# Reading a nanobody interface with a VRR-NUC domain-containing protein

The starting design is a 115-residue nanobody (VHH) that rests its three CDR loops against a largely helical patch of its target, a VRR-NUC domain-containing protein.

Target sequence: MLDDEPMIELEGDRKKGKVEKRKLLERDIENAVCKYARDRYGMKAEKFTSPGRRAVPDRLFTVPCRRQGGFLFFIEFKAPGKKPTEKQERDHEERRQMGCKVFVVDDIDRGKKIVDAMYAFASEL

Starting design: QLQLVESGGGLVQAGGSMRLSCAASRNVANLIVGWHRQAPGKQRELVAKILYTIIAYADSVKGRFTISRDNTKNTVYLQMNSLKVEDTAVYYCAAKNPTTTKRYWGQGTQVTVSS

A model of the two together, with the target as the first chain:
């Protein structure tokens, strides 16, 4: 159940530059990725909540896909190095079994690459 | 700089199965890789595509065709089951970097479904 590990070959991105990365909060990563999706691609990146279910993914992204009439994906954001809780992993997997796209992101650059990839994938449908 | 080579096509009876292979000359794990087909007199159309674990199918093949990938062999597969005469076409493998408009094509492999 490691469907979002497709970026492992991009590991070098974390080591570029002279300035060491400071510790980022989950909110910082979430805000940067959502802003990127909105500004670059005109996506919606809305908080996702479900009454009575606290383990749902943080954000639902809507891609402006003229050819397909819509394309959606979820991102669960985490502080760097943190993983989803057991309840979250169960919820994410249930959604994936239903055909939903659910990613876990703890890094801004990885989040942006996922957004890029989802836009490109949706545009070719 | 990327070469794609399709194989596995041929003649098959309706209701049969066939597996196509697309061998890439280098790693395609971060590319959108897919199958398109072109029947005589028709425009080329998407059949299936894969990026990471994300898969999409054309409505006409859902439930019958399965795309998969073996990154250790730089190979993408199309398993075609319950084949119909209307699946007759030249099948092309394609690959695309998600962030560019450049797309790479194979030479195609003929699939002919007879009744």
């Amino acid at each position: 159940m490691l469907d979002d590990e497709p970026m492992i070959e991009l590991e070098g991105d974390r080591k570029k530059g002279k300035v060491e990365k400071r510790k980022l909060l989950e909110r910082d990563i979430e805000n940067a990725v959502c802003k990127y999706a909105r500004d670059r691609y005109g996506m919606k990146a809305e908080k996702f909540t479900s009454p009575g279910r606290r383990a749902v993914p943080d954000r639902l992204f809507t891609v402006p896909c003229r050819r397909q009439g819509g394309f959606l994906f979820f991102i669960e954001f985490k502080a760097p190095g943190k993983k989803p809780t057991e309840k979250q992993e169960r919820d994410h997997e249930e959604r994936r079994q239903m055909g939903c796209k659910v990613f876990v992101v703890d890094d801004i650059d990885r989040g942006k690459k996922i957004v890029d990839a989802m836009y490109a994938f949706a545009s070719e449908l | 700089q990327l070469q794609l080579v399709e194989s596995g096509g041929g003649l098959v009876q309706a209701g049969g199965s066939m597996r196509l292979s697309c061998a890439a000359s280098r790693n395609v794990a971060n590319l959108i890789v897919g199958w398109h087909r072109q029947a005589p007199g028709k425009q080329r159309e998407l059949v299936a595509k894969i990026l990471y674990t994300i898969i999409a199918y054309a409505d006409s093949v859902k439930g019958r065709f399965t795309i998969s990938r073996d990154n250790t062999k730089n190979t993408v597969y199309l398993q075609m089951n319950s084949l119909k005469v209307e699946d007759t076409a030249v099948y092309y493998c394609a690959a695309k970097n998600p962030t560019t408009t450049k797309r790479y094509w194979g030479q195609g492999t003929q699939v002919t479904v007879s009744s």

All structures and effects described here come from computation, not experiment. Numbering runs sequentially along each chain and follows no antibody scheme. Target residues are always labelled as such; all others are the binder's.

I32 in CDR1 and K49, L51, I54 and A56 in CDR2 surround target F121. K49 also hydrogen-bonds to the target backbone, while I54 reaches target K101, F103 and M118. In CDR3, P98 and T99 lie against target A117 and D116 respectively, and K96 and R103 form salt bridges with target E124. Each trial alters the incumbent, the best design so far, and is compared with it.

## Trial 1: I32→H and T53→Y

Judge the variant with I32→H and T53→Y: does binding drop?

Prediction: Yes, it drops. I32 touches target A120 and F121, whereas T53 has no stable partner. The variant cannot be placed reliably. Polar histidine may suit that hydrophobic spot poorly, but the bulky tyrosine could also be responsible.

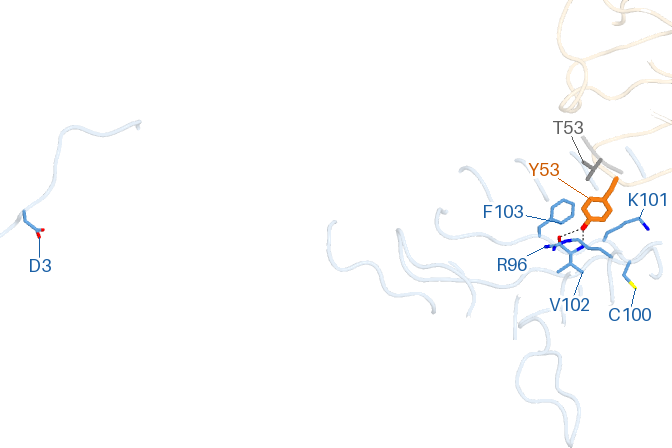
T53→Y near target R96, K101 and F103, with the old side chain gray, the new one orange and target residues blue. These views use one predicted model apiece and draw its polar contacts as dashes; the text counts only contacts that most of the models share.

## Trial 2: N30→P and P98→A

Do N30→P and P98→A hurt binding?

Prediction: Yes, they hurt it. N30 only grazes target L10, while P98 rests on target A117. No dependable bound structure emerges. Adding a proline to CDR1 and removing one from CDR3 could disturb the shape of either loop.

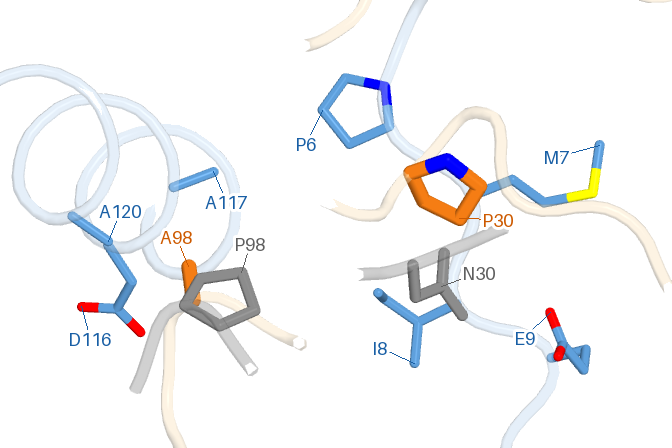
P98→A and N30→P, with target P6 to E9, D116, A117 and A120.

## Trial 3: N30→R and I54→Y

With N30→R and I54→Y, would the nanobody lose grip?

Prediction: Yes, its grip would loosen. I54 fits among target K101, F103, M118 and F121, where tyrosine may be too large. The variant's placement is uncertain, however, and the arginine may contribute.

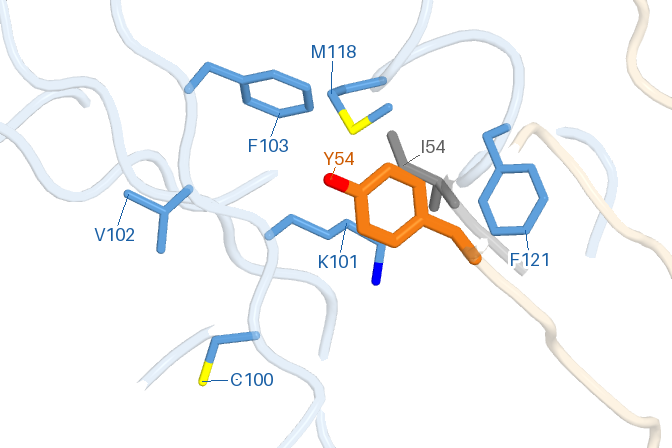
I54→Y among target K101, F103, M118 and F121.

## Trial 4: I32→V

Should I32→V be avoided?

Prediction: Yes, binding drops. Valine keeps isoleucine's branching and hydrophobicity but is one carbon smaller. Its contacts cannot be assigned with confidence, yet this lone change suggests that the extra reach toward target A120 and F121 matters.

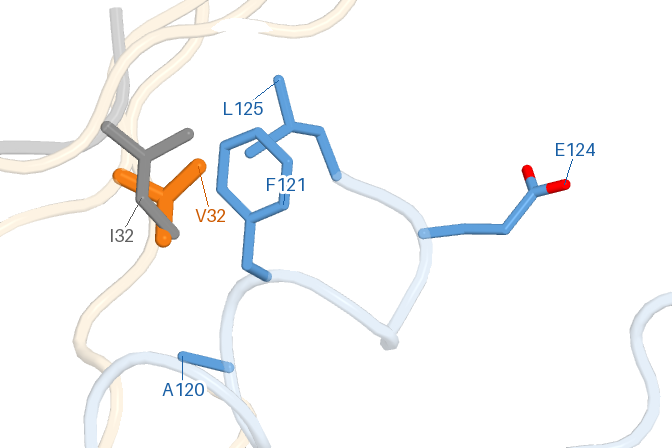
I32→V beside target A120, F121, E124 and L125.

## Trial 5: K49→S and T99→H

How do K49→S and T99→H alter the interaction?

Prediction: They leave its strength about the same, and the incumbent stays. S49 still touches target F121 but lacks lysine's hydrogen bonds to the backbone of target F121 and E124. H99 leaves target D116 and hydrogen-bonds to target R40 and Y41. The binder shifts, and the new contacts may offset those lost.

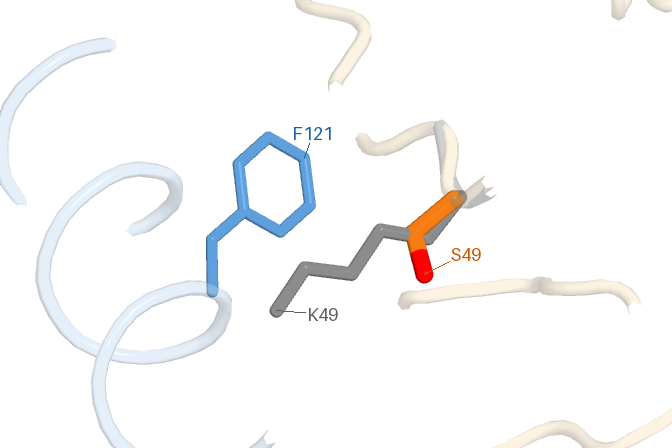
K49→S beside target F121, with the old binder overlaid on the new pose.

## Trial 6: K96→H

Does the K96→H variant bind less or more avidly than the incumbent?

Prediction: Less avidly. K96 lies against target E124 and pairs with its charge. The histidine variant has no trustworthy pose, so the cause is unclear; a rigid polar ring may fit this space badly.

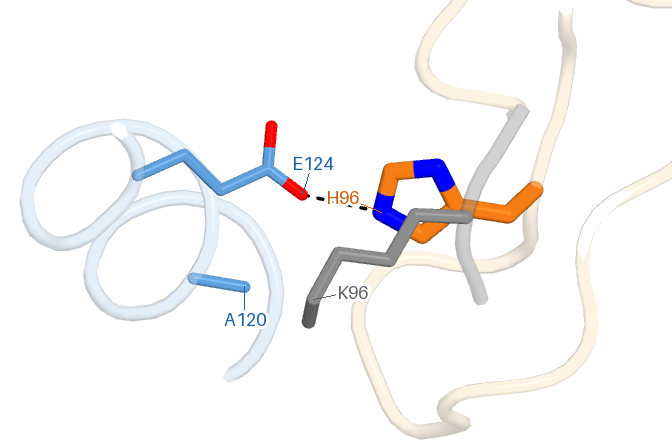
K96→H near target A120 and E124.

## Trial 7: Y52→F and I55→V

Judge the variant with Y52→F and I55→V: does binding drop?

Prediction: No, it holds about steady, and neither change is kept. F52 settles against target A117, which tyrosine only brushes, and position 55 stays at the fringe of target F121. The tyrosine hydroxyl appears dispensable in this setting.

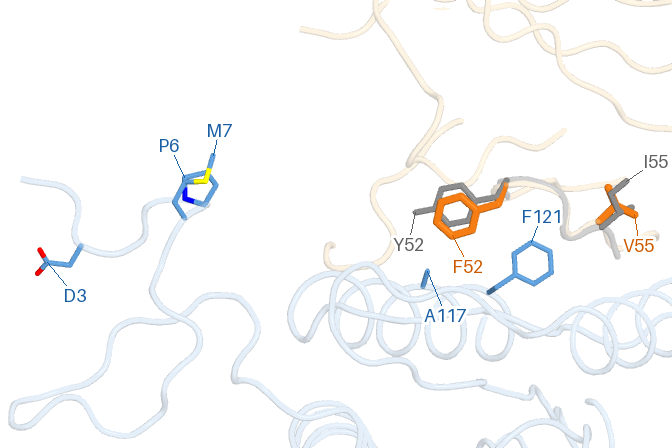
Y52→F and I55→V, with target D3, P6, M7, A117 and F121.

## Trial 8: K96→L

Does K96→L hurt binding?

Prediction: No, it helps greatly, and this variant becomes the incumbent. Leucine gives up the salt bridge and only skims target A120 and E124. The binder shifts, bringing Y52 onto target F103 while T99 loses its packing against target D116. Since histidine fares worse than lysine, removing charge seems insufficient. A nonpolar, ring-free side chain may let the whole interface seat better.

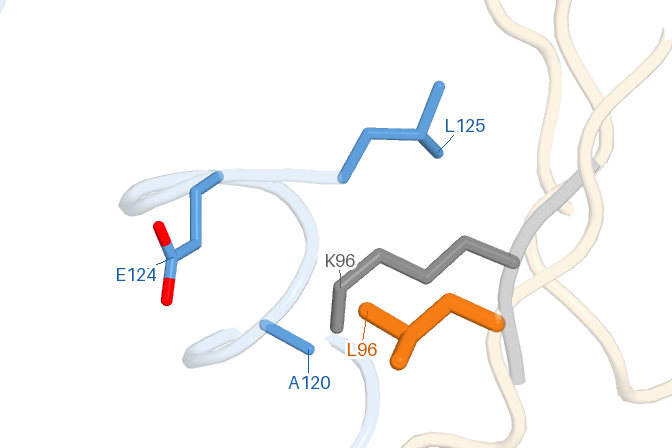
K96→L near target A120, E124 and L125.

## Trial 9: I55→T and R103→P

With I55→T and R103→P, would the nanobody lose grip?

Prediction: Yes, its grip would weaken. Position 55 still just brushes target F121, but P103 cannot replace arginine's salt bridge to target E124. That loss, proline's backbone constraint or the more polar threonine could each contribute.

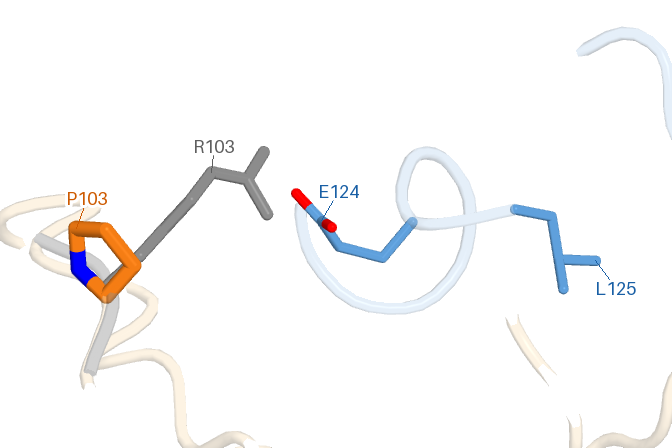
R103→P near target E124 and L125.

## Trial 10: L51→V and Y52→W

Should L51→V with Y52→W be avoided?

Prediction: No, the pair boosts binding and is carried forward. V51 keeps target F121 but releases target A117. Where Y52 touches target F103 and M118, the broader tryptophan adds target I8, I114 and A117. Wider hydrophobic coverage may help, as may a smaller neighbour at 51; this trial cannot separate them.

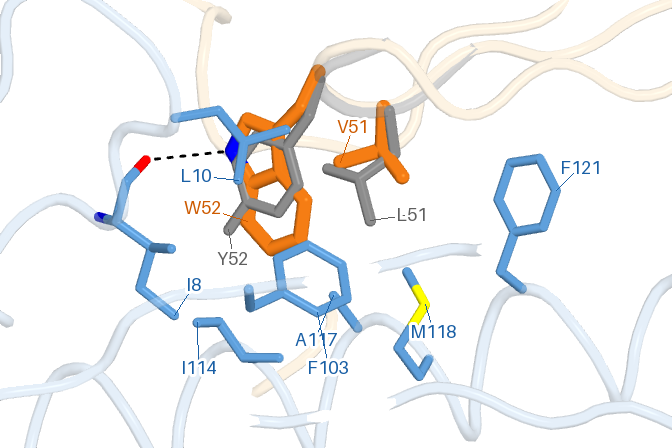
Y52→W and L51→V among target I8, F103, I114, A117, M118 and F121, with the old binder overlaid on the new pose.

## Trial 11: T99→Q and R103→Y

How do T99→Q and R103→Y alter the interaction?

Prediction: Its strength is essentially unaltered, so the incumbent stays. Glutamine preserves the hydrogen bond to target D116 and adds packing there, while tyrosine loses the salt bridge to target E124. Either the effects cancel or both are small.

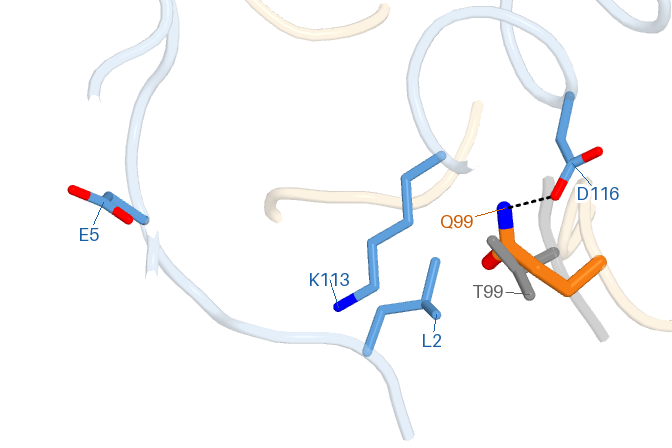
T99→Q near target L2, E5, K113 and D116.

## Trial 12: W52→Y and T101→R

With W52→Y and T101→R, does the nanobody bind less or more avidly?

Prediction: More avidly, and both changes enter the incumbent. The restored tyrosine holds target F103, I114 and A117 but gives up target I8 and M118. R101 lightly touches target Y119 and A120, whereas threonine has no regular partner. These contacts do not readily explain the gain.

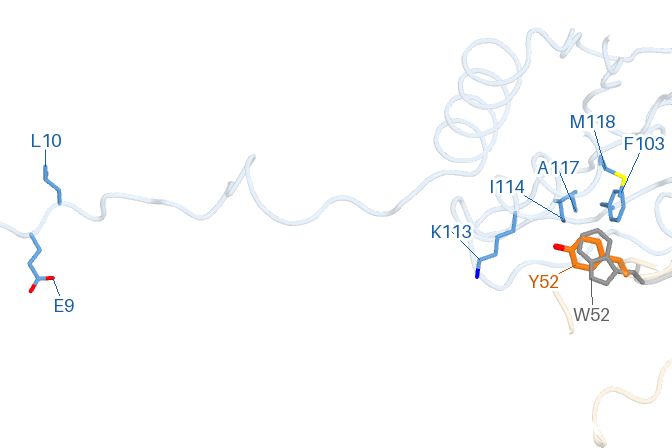
W52→Y among target F103, I114, A117 and M118.

## Trial 13: K49→Y and R103→I

Judge the variant with K49→Y and R103→I: does binding drop?

Prediction: Yes, it drops sharply. K49 bonds to the backbone of target F121 and E124, and R103 pairs with that glutamate's side chain. No reliable pose remains. Earlier variants tolerate replacing one or the other, so losing both, or crowding position 49 with a ring, may be the problem.

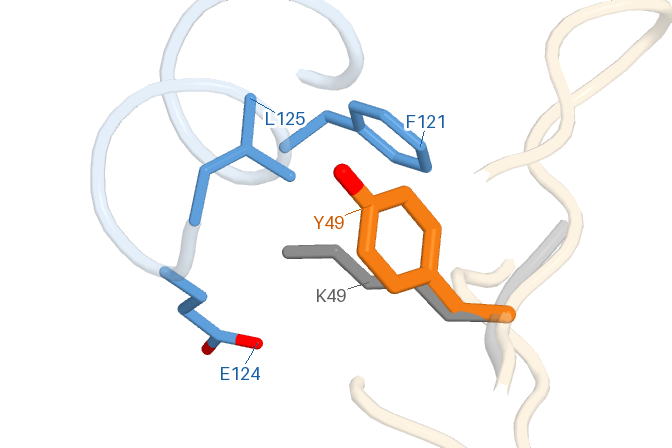
K49→Y near target F121, E124 and L125, with the variant overlaid on the earlier pose.

## Trial 14: N30→E and I54→W

Do N30→E and I54→W hurt binding?

Prediction: Yes, severely. E30 gains a salt bridge to target K113, but W54 loses target F103 and M118 while picking up target F71. As with tyrosine, a large ring may not fit isoleucine's niche, although both trials also change position 30.

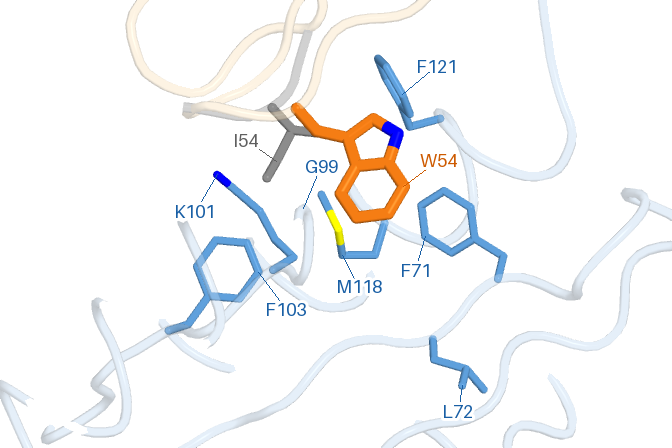
I54→W among target F71, K101, F103, M118 and F121.

## Trial 15: I50→W and L96→F

With I50→W and L96→F, would the nanobody lose grip?

Prediction: Yes, its grip would loosen greatly. I50 only grazes target F121, as L96 does target A120 and E124. The variant finds no convincing placement, perhaps because light contact does not mean there is room for an aromatic ring.

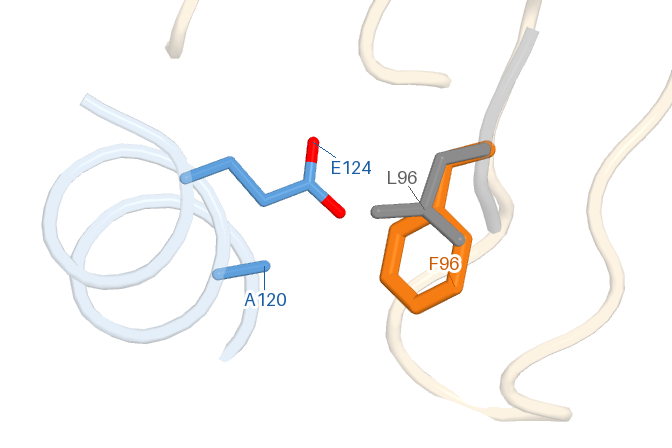
L96→F near target A120 and E124, with the variant overlaid on the earlier pose.

## Trial 16: I55→L and R101→Q

Should I55→L with R101→Q be avoided?

Prediction: Yes, binding falls steeply. L55 loses a faint contact with target F121, while Q101 hydrogen-bonds to target Y119 and the backbone of target P64. The binder shifts, and both K49 and R103 lose their bonds to target E124. The new hydrogen bonds seem a poor exchange.

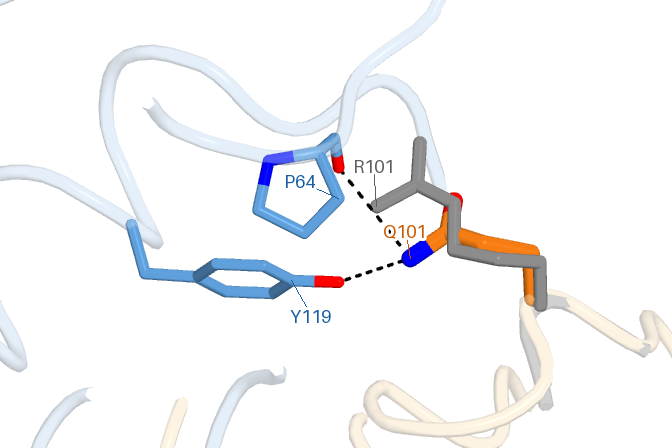
R101→Q near target P64 and Y119, with the old binder overlaid on the new pose.

## Trial 17: Y52→L

How does Y52→L alter the interaction?

Prediction: The interaction is greatly diminished. Leucine retains target F103 and I114 but misses target A117, and closer contact between R101 and target A120 does not compensate. With phenylalanine and tryptophan both accommodated earlier, this single change suggests that position 52 needs a broad aromatic face.

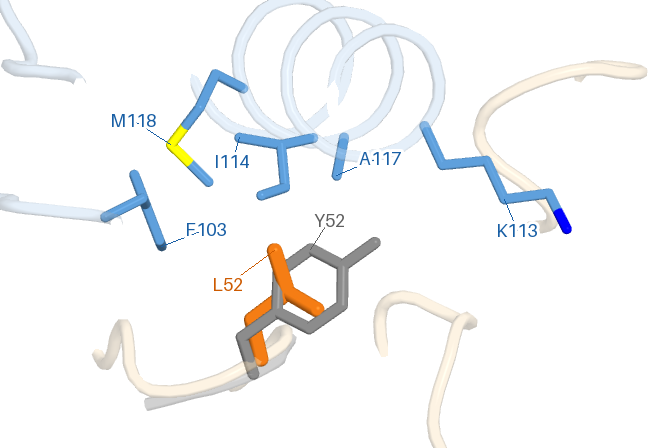
Y52→L among target F103, I114, A117 and M118.

## Trial 18: L96→F and P98→W

With L96→F and P98→W, does the nanobody bind less or more avidly?

Prediction: Far less avidly. F96 presses against target E124, and W98 adds target A120 to proline's contacts. Meanwhile Y52 loses target F103 and I114, and T99 loses its hydrogen bond to target D116. Extra bulk in CDR3 may pry other parts of the interface away.

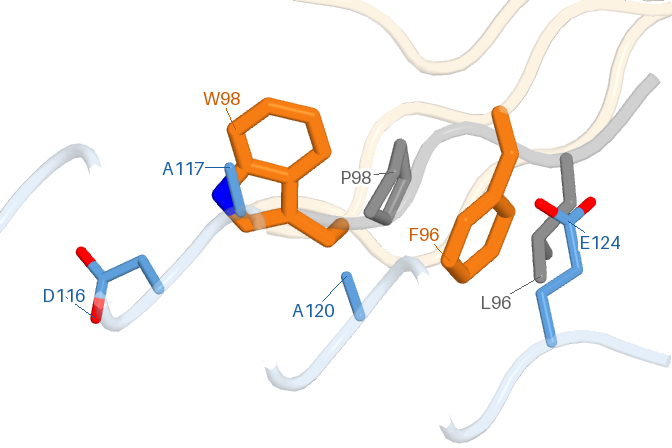
P98→W and L96→F along target D116, A117, A120 and E124.

## Trial 19: I32→Y and P98→N

Judge the variant with I32→Y and P98→N: does binding drop?

Prediction: Yes, by a wide margin. I32 covers target A120 and F121, and P98 covers target D116 and A117. The variant's bound arrangement is uncertain, but either more polar replacement could spoil this close fit along the helix.

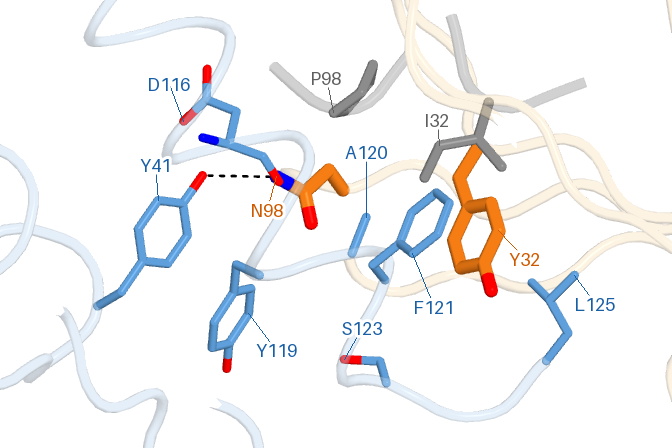
I32→Y and P98→N near target D116, A117, A120 and F121.

## The resulting design: L51→V, K96→L and T101→R

The best design overall is the incumbent from trial 12, with a confidently modelled interface and far better predicted binding than the start. It carries L51→V, K96→L and T101→R, with position 52 back at tyrosine.

Final design: QLQLVESGGGLVQAGGSMRLSCAASRNVANLIVGWHRQAPGKQRELVAKIVYTIIAYADSVKGRFTISRDNTKNTVYLQMNSLKVEDTAVYYCAALNPTTRKRYWGQGTQVTVSS

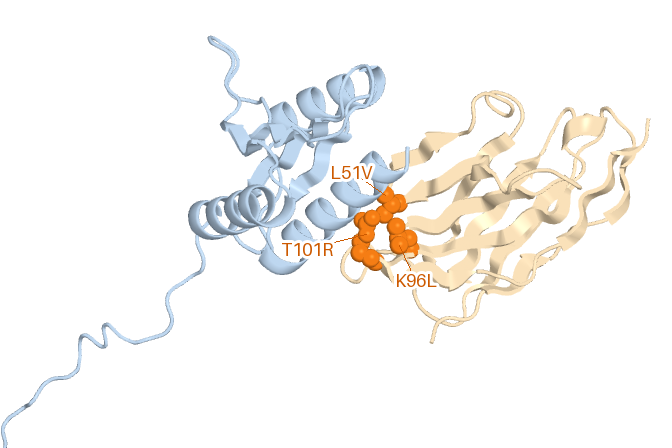
The final complex, with the target pale blue, the binder pale orange and the side chains from L51→V, K96→L and T101→R as orange spheres.

## What this target wants from a binder

The predictions favor a close, largely hydrophobic fit around target F121, supplied by I32, K49, V51, I54 and A56. Isoleucine is the preferred residue tried at 32 and 54, though only position 32 is tested alone. Position 52 does best with an aromatic ring against target F103, I114 and A117. In CDR3, compact P98 lies along the helix, and leucine at 96 gives the clearest single gain despite costing a salt bridge.

Polar contacts border this core: K49 to the target backbone, T99 to target D116 and R103 to target E124. Each is replaceable in some pairing, but variants that lose the bonds of both K49 and R103 fare far worse. V51 and R101 belong to the favored combination, although their individual contributions are unresolved.

The predictions argue against shortening I32, placing histidine at 96 or leucine at 52 and, less certainly because the changes come in pairs, adding large rings at 32, 49, 50, 54, 96 or 98. They favor preserving the fit of the whole interface over adding a local contact that displaces it.